# A minibinder against Bacillus subtilis cysteine dioxygenase

The binder covered a patch of Bacillus subtilis cysteine dioxygenase made of several strands, their adjoining loops and one side of a helix. This surface offered hydrophobic side chains and exposed backbone groups, bordered by lysines and an arginine. All structures here were modelled, so every effect on binding is a prediction rather than a measurement.

Target sequence: MELYECIQDIFGGLKNPSVKDLATSLKQIPNAAKLSQPYIKEPDQYAYGRNAIYRNNELEIIVINIPPNKETTVHDHGQSIGCAMVLEGKLLNSIYRSTGEHAELSNSYFVHEGECLISTKGLIHKMSNPTSERMVSLHVYSPPLEDMTVFEEQKEVLENS

Starting binder, 81 residues: HMSPASQRRLKRLLRRKIRQLRRALRRPLSQENKDDIAIVIQLLQEAVAIVGGDGPEEAFRENLNEALRAFDKVMAEVAAQ

Co-folded model of the target and the binder:
């Protein structure tokens, strides 16, 4: 079964899904890591690879590839919620609080292969890969991504764990 | 708006709930319960992050209430296992 067939079967009928609905649906994809291999792109415009592979009125699905020691911007998802499942490697998620035009680091945690990362509406975060192997993840956003904001990171004095 | 002292108390409460969930993961649980606990831990971590932030008060309360309801639900599910 091809990845698109699985996506259409699992996601095609979702209406106004919650982050739990998205996580449950991602975990239903059989052999997701194997099926996603043809859709993994190398970095081009960004420090990481990004391939939007499916879109309907309710949601958008994106394959992300973060090479070793690369990261995203600090950003939100506009009006969208999201969930991502790690297919290869592990992902360091850093969550932030808004301080206006800046964002202040609050906490970080790893997400491992087979685990999901959720994003509620308005969450500000950065994804990074501090490991020596690539990180590949499958992301779902509902509604489809629009009008994301990029924040300038405000470095708190000595915000070490 | 919350005082700094109230913010610290709320963060401690939320972090205590995270610790309760991590302790529950030491038990033999169904995969469904483990997955649900992981989601609720992340909801609580998001709630901690926005305590004292500049975001809209209603969005903060919605996120906080979602996390607290999810916590109660998953603890009840684990107890019923």
């Amino acid at each position: 079964m091809e990845l698109y067939e699985c996506i259409q079967d699992i996601f095609g009928g979702l209406k106004n899904p919650s982050v739990k609905d998205l996580a449950t649906s991602l975990k239903q994809i059989p052999n997701a890591a194997k099926l996603s291999q043809p859709y993994i792109k190398e970095p081009d415009q960004y420090a990481y690879g990004r391939n939007a592979i499916y879109r309907n009125n309710e949601l958008e699905i994106i394959v992300i590839n973060i090479p070793p020691n690369k990261e995203t911007t600090v950003h939100d998802h506009g009006q969208s919620i999201g969930c991502a499942m790690v297919l290869e490697g592990k992902l360091l998620n850093s969550i932030y609080r808004s301080t206006g035009e800046h964002a202040e680091l609050s906490n970080s945690y790893f997400v491992h292969e087979g685990e999901c990362l959720i994003s509620t509406k308005g969450l500000i975060h950065k994804m990074s890969n501090p490991t020596s192997e690539r990180m590949v993840s499958l992301h779902v956003y509902s509604p489809p991504l629009e009008d994301m904001t990029v924040f300038e990171e405000q470095k708190e004095v000595l915000e070490n764990s | 708006h919350m005082s700094p002292a109230s913010q610290r108390r709320l963060k401690r409460l939320l972090r205590r709930k995270i610790r309760q969930l991590r302790r529950a993961l030491r038990r033999p649980l169904s995969q469904e319960n483990k997955d649900d606990i992981a989601i609720v831990i992340q909801l609580l971590q998001e709630a901690v992050a926005i305590v004292g932030g500049d975001g809209p008060e209603e969005a903060f309360r919605e996120n906080l209430n979602e996390a607290l309801r999810a916590f109660d639900k998953v603890m009840a599910e684990v107890a019923a296992q």

The binder's second helix made most of the starting contacts. Its Asp35 and Asp36 formed salt bridges with target Lys27 and Lys20, while its Ile39, Gln42 and Leu43 gathered around target Ile118. Further along, binder Gln45, Glu46 and Ala49 met target Tyr109, Thr120 and Ile95, respectively, and the following loop ran beside target Ser98.

1. Changing binder alanine 49 to tyrosine and valine 51 to glutamine left predicted affinity about the same. Tyr49 kept alanine's contacts with target Ile95 and Arg97 and reached Asn107 and Tyr109, while loop position 51 still only grazed Arg97. Binder Ile39 and Gln42 each lost some packing, which may have offset the ring's new contacts. The starting design stayed in place.

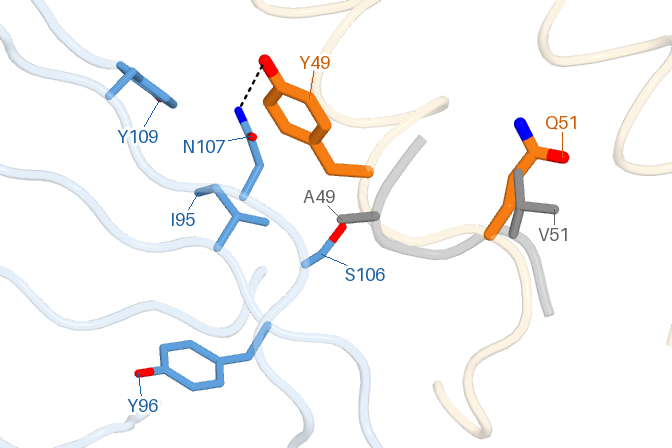
Alanine 49 to tyrosine and valine 51 to glutamine, with old side chains gray, new ones orange and target residues, including Ile95, Asn107 and Tyr109, blue. In every panel, a dashed line is a polar contact in that particular model; the text goes by what most predictions agree on, which may be fewer bonds.

2. With glutamine 42 to phenylalanine and glycine 53 to aspartate, computed binding went down sharply. Gln42 had packed against target Tyr109, Leu117 and Ile118 and hydrogen-bonded to the backbone of Cys116 and Ile118; Gly53, in the loop, had hardly touched the target. The variant could not be placed reliably, so its contacts were unknown. A rigid ring may have fitted poorly, or the loop may have suffered from the aspartate.

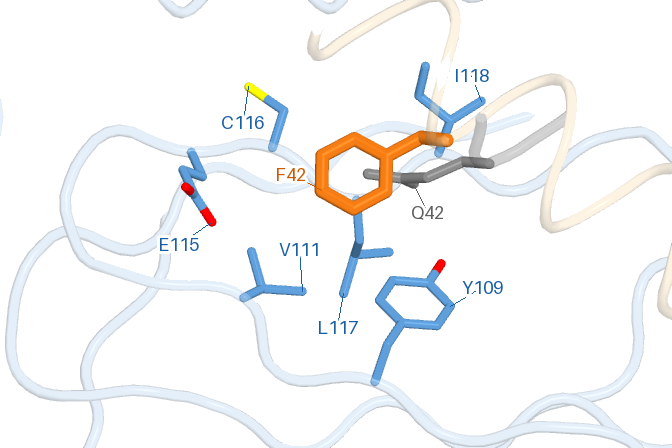
Glutamine 42 to phenylalanine, with target Tyr109, Cys116, Leu117 and Ile118.

3. A variant combining leucine 43 to phenylalanine, glutamate 46 to valine and glycine 53 to aspartate scored below the starting design. Phe43 extended its packing from target Ile118 to Val19 and Thr120, and Asp53 lay against Arg97. Val46 still touched target Leu123 but lacked glutamate's hydrogen bonds to Thr120. The loss could not be assigned to any one substitution.

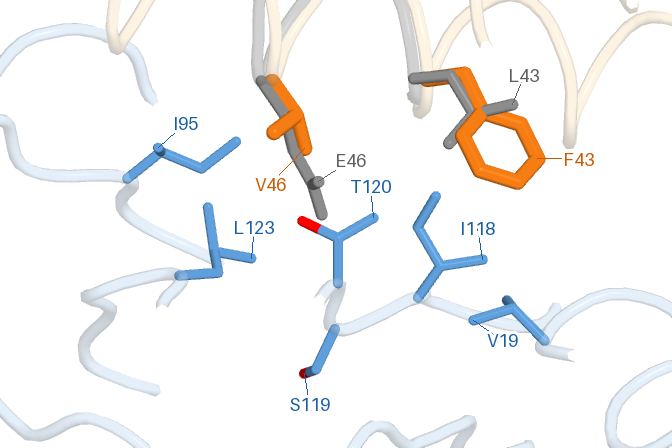
Glutamate 46 to valine and leucine 43 to phenylalanine, with target Val19, Ile118, Thr120 and Leu123.

4. The predicted effect of glutamine 45 to serine with valine 48 to threonine was negative. Gln45 had rested on target Tyr109, and Val48 had brushed Arg97 and Ser106; neither replacement held a lasting contact. Serine was probably too short to reach the ring, and binder Gln42 and Leu43, on the same helix, also lost packing.

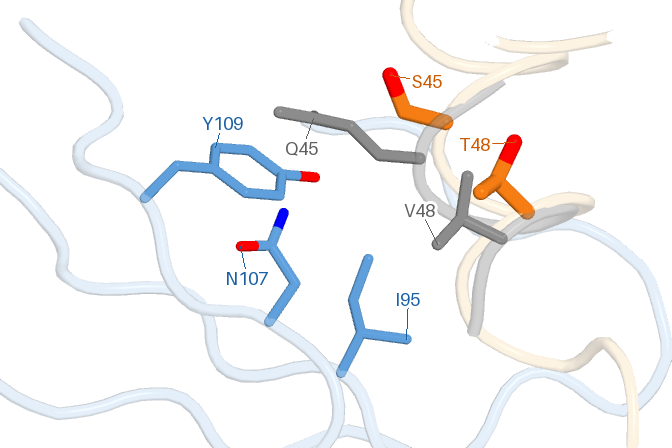
Glutamine 45 to serine and valine 48 to threonine, with target Ile95, Asn107 and Tyr109.

5. Isoleucine 39 to valine and glutamate 46 to isoleucine scored level with the starting design, which was retained. The shorter Val39 lost its packing against target Lys20 and Ile118. Ile46 gave up the hydrogen bonds to target Thr120 but lay against Ile118 and Leu123, suggesting that nonpolar contact could stand in for polar bonding here.

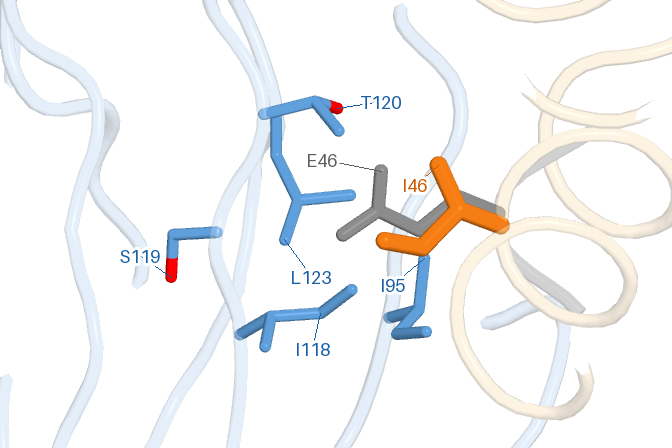
Glutamate 46 to isoleucine, with target Ile118, Thr120 and Leu123.

6. After aspartate 54 to alanine and alanine 59 to valine, predicted affinity increased. Ala54 preserved the loop's backbone hydrogen bond with target Ser98 and its contact with Thr99, and added packing against Ser98. In the third helix, Val59 came just within reach of target Lys121, whose backbone gained a hydrogen bond from binder Asn63. Either region could have supplied the benefit, and both substitutions were carried forward.

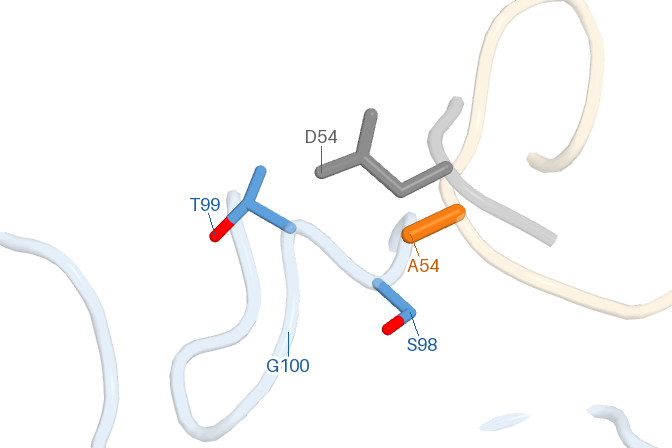
Aspartate 54 to alanine, with target Ser98, Thr99 and Gly100.

7. Pairing isoleucine 39 to aspartate with glutamate 46 to leucine made the modelled interface deteriorate greatly. Asp39 formed a salt bridge with target Lys20, but also put a charge against hydrophobic Ile118, where shedding water would probably be costly. Leu46 traded the hydrogen bonds to target Thr120 for packing against Ile95 and Ile118. Binder Leu43 and Gln45 lost their packing, so the helix may have seated less well.

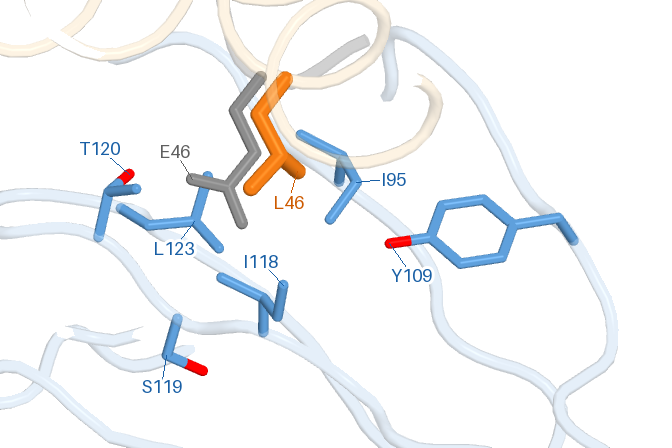
Glutamate 46 to leucine, with target Ile95, Ile118, Thr120 and Leu123.

8. Leucine 43 to threonine and glutamine 45 to alanine together scored below the best design so far. Thr43 only skimmed target Ile118, where leucine had packed, and Ala45 no longer reached Tyr109. The smaller side chains probably left more of this hydrophobic surface uncovered.

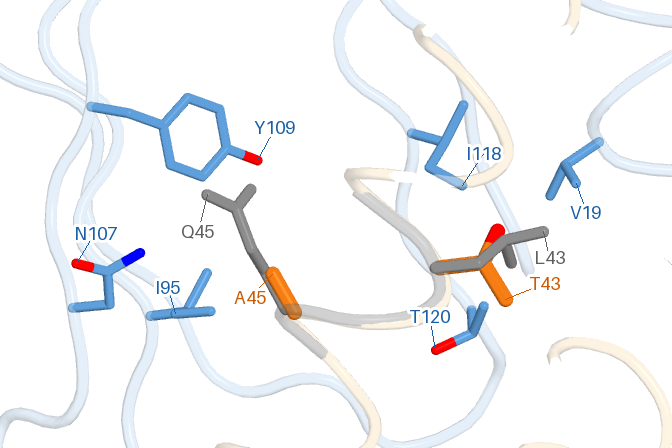
Leucine 43 to threonine and glutamine 45 to alanine, with target Tyr109, Ile118 and Thr120.

9. Glutamine 42 to methionine, valine 48 to histidine and alanine 54 to asparagine left computed binding essentially unchanged. Met42 lost glutamine's hydrogen bonds but lay along target Tyr109, Cys116, Leu117 and Ile118, where its flexible nonpolar chain may have compensated. His48 remained peripheral, and Asn54 lost the backbone bond to target Ser98. None of the three was kept.

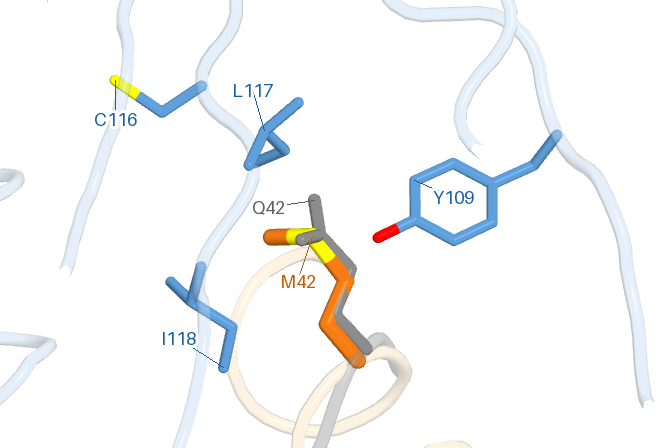
Glutamine 42 to methionine, with target Tyr109, Cys116, Leu117 and Ile118.

10. For glutamate 46 to isoleucine, valine 59 to isoleucine and alanine 70 to glutamate, the predicted effect was slightly positive. Ile46 kept contact with target Leu123 while losing the bonds to Thr120. The longer Ile59 packed against target Lys121, which valine had only grazed, and Glu70 had no consistent partner. Contact with lysine's hydrocarbon stem was a plausible, though unisolated, source of the gain. All three entered the best design so far.

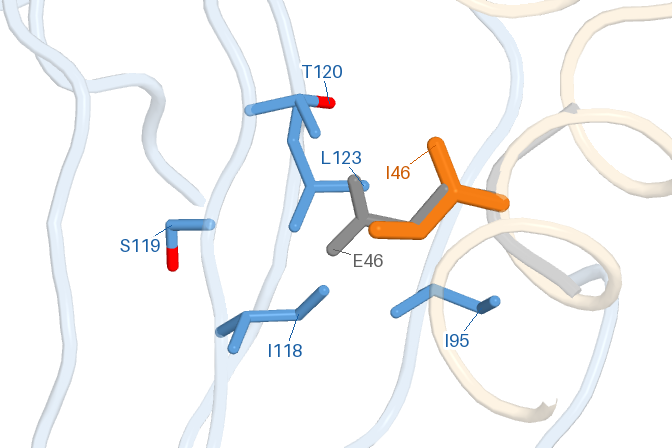
Glutamate 46 to isoleucine, with target Ile95, Thr120 and Leu123.

11. With isoleucine 46 to asparagine and isoleucine 50 to glutamine, the modelled interface improved slightly. Asn46 retained the contact with target Leu123 and added hydrogen bonds to Thr120 and the Ile118 backbone. Gln50 bonded to the backbone of target Lys121, whereas isoleucine had made no regular contact. Neutral amides seemed to suit these exposed polar groups, and both were carried forward.

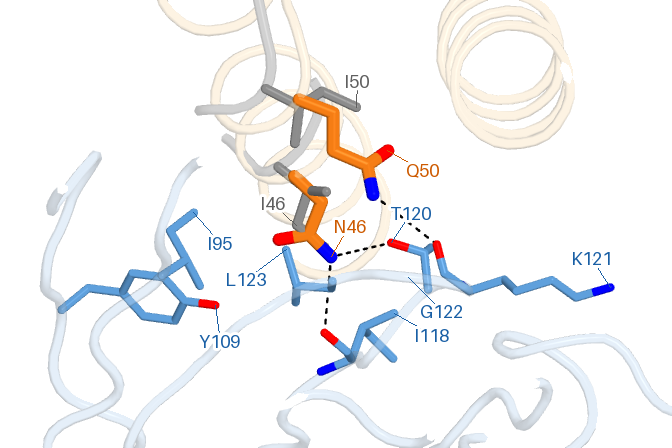
Isoleucine 46 to asparagine and isoleucine 50 to glutamine, with target Ile118, Thr120, Lys121 and Leu123.

12. The combination of lysine 11 to glutamine, asparagine 46 to leucine and asparagine 63 to tyrosine scored far below the best design so far. Gln11 removed a positive charge in the first helix near target Arg97, and Tyr63 extended the bonding to the target backbone from Lys121 to Gly122 and Leu123. Leu46 replaced hydrogen bonds with broader packing, while binder Gln42 and Gln45 lost hold of target Tyr109. As in variant 7, leucine may have unsettled its neighbours, although it was not tested alone.

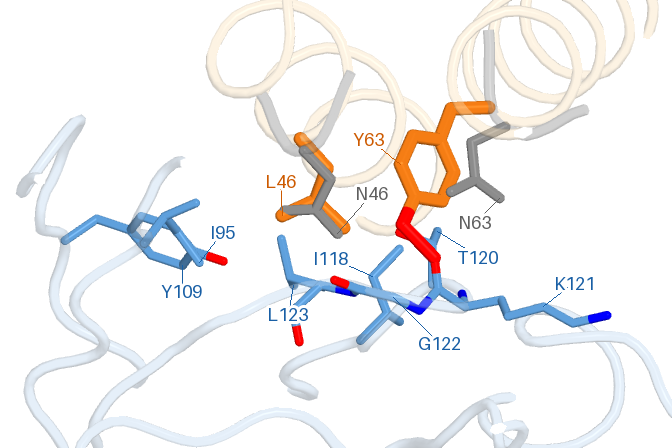
Asparagine 46 to leucine and asparagine 63 to tyrosine, with target Ile118, Thr120, Lys121 and Leu123.

13. Asparagine 46 to isoleucine with glycine 53 to alanine had a neutral predicted effect and was not adopted. Ile46 kept only the contact with target Leu123, while Ala53 settled against Arg97 and binder Leu43 regained target Ile118. This added packing may have balanced the loss of asparagine's hydrogen bonds.

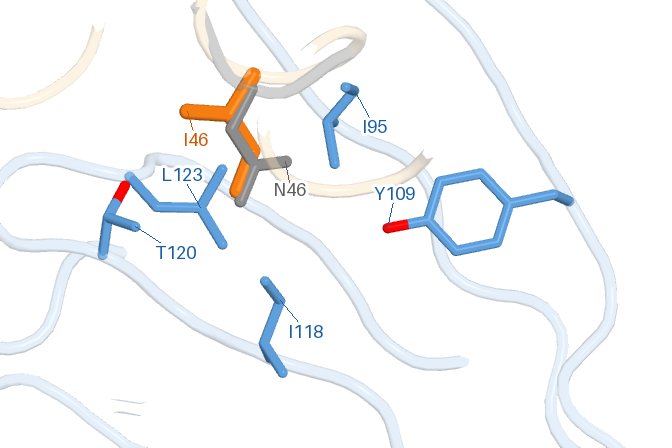
Asparagine 46 to isoleucine, with target Ile118, Thr120 and Leu123.

14. Following glutamine 45 to methionine, alanine 49 to aspartate and alanine 54 to asparagine, predicted affinity decreased. Met45 still touched target Tyr109, though binder Gln42 no longer did. Asp49 gained a hydrogen bond to target Ser106 but lost the one to Arg97, and Asn54 lost its packing against Ser98 and Thr99. Placing the charge of Asp49 against nonpolar target Ile95 may have contributed.

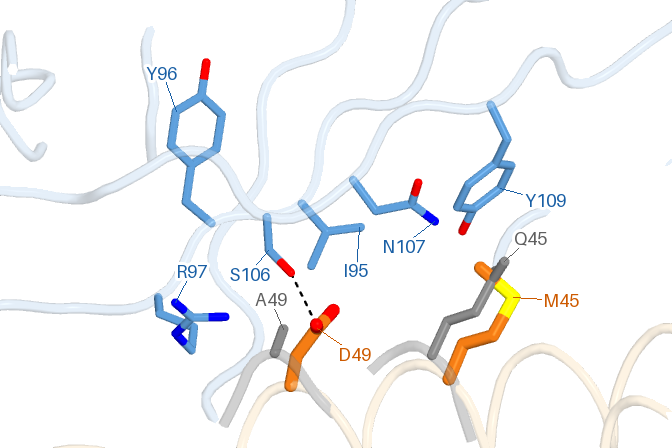
Alanine 49 to aspartate and glutamine 45 to methionine, with target Ile95, Arg97, Ser106 and Tyr109.

15. With glutamine 42 to leucine and glycine 52 to aspartate, computed binding held about steady. Leu42 preserved the packing against target Tyr109, Leu117 and Ile118 without glutamine's hydrogen bonds. New salt bridges, from binder Asp52 to target Arg97 and binder Glu70 to target Lys20, may have made up the difference. Neither substitution was retained.

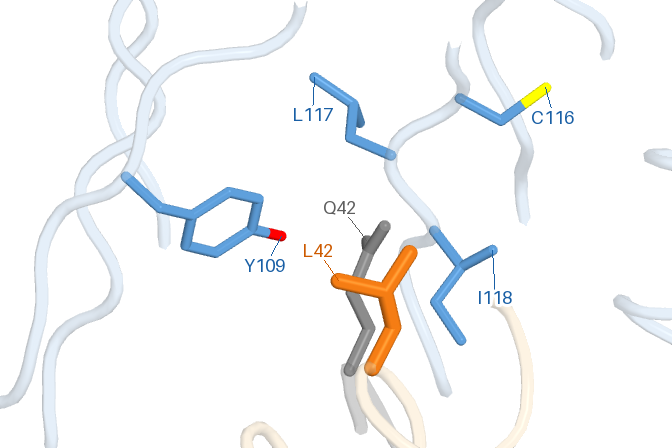
Glutamine 42 to leucine, with target Tyr109, Leu117 and Ile118.

16. Alanine 49 to asparagine and alanine 54 to aspartate scored on a par with the best design so far and were not kept. Asn49 held alanine's contacts and added hydrogen bonds to target Ser106 and the Tyr96 backbone, whereas Asp54 lost its backbone bond with Ser98. The effects may have cancelled, or both may have been small.

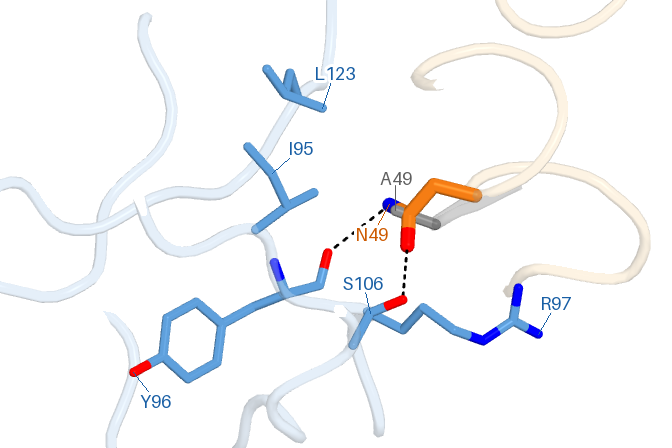
Alanine 49 to asparagine, with target Ile95, Tyr96, Arg97 and Ser106.

Variant 11 was the best overall, with a confidently modelled interface and predicted binding far above that of the start. It differed from the start by Asn46, Gln50, Ala54, Ile59 and Glu70.

Final binder: HMSPASQRRLKRLLRRKIRQLRRALRRPLSQENKDDIAIVIQLLQNAVAQVGGAGPEEIFRENLNEALREFDKVMAEVAAQ

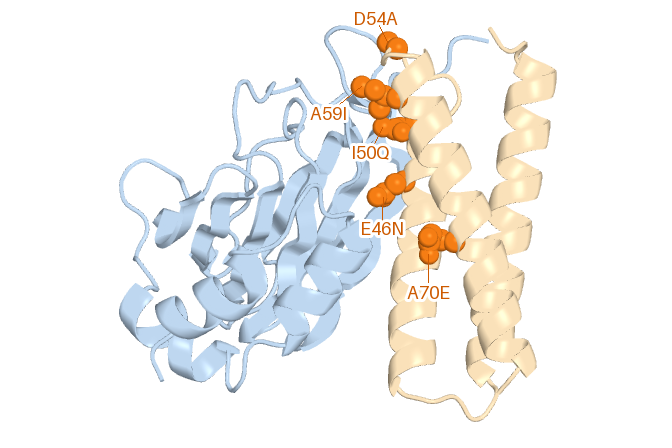
The whole final complex, with the target pale blue, the binder pale orange and side chains that differ from the start as orange spheres.

Against this target, the predictions favored a helix covering Ile118, Tyr109 and Ile95 with binder Ile39, Gln42, Gln45 and Ala49. Position 42 also accommodated methionine or leucine, and position 49 tyrosine or asparagine. Leucine at 43 and glutamine at 45 appeared worth keeping, since every variant replacing either lost predicted affinity.

Around that centre, the models favored amides at binder positions 46 and 50 to bond with the target from Ile118 to Lys121, although isoleucine was tolerated at 46. They also favored a small Ala54 beside target Ser98 together with a branched hydrophobic residue at 59 against Lys121. Binder Asp35 and Asp36 paired with the target's helical lysines but were never varied.

The predictions argued against leucine at binder position 46, phenylalanine at 42 or 43, shortened side chains at 43 and 45, and aspartate at 39, 49 or 53. Each of these came with other substitutions, so each warning remains an inference.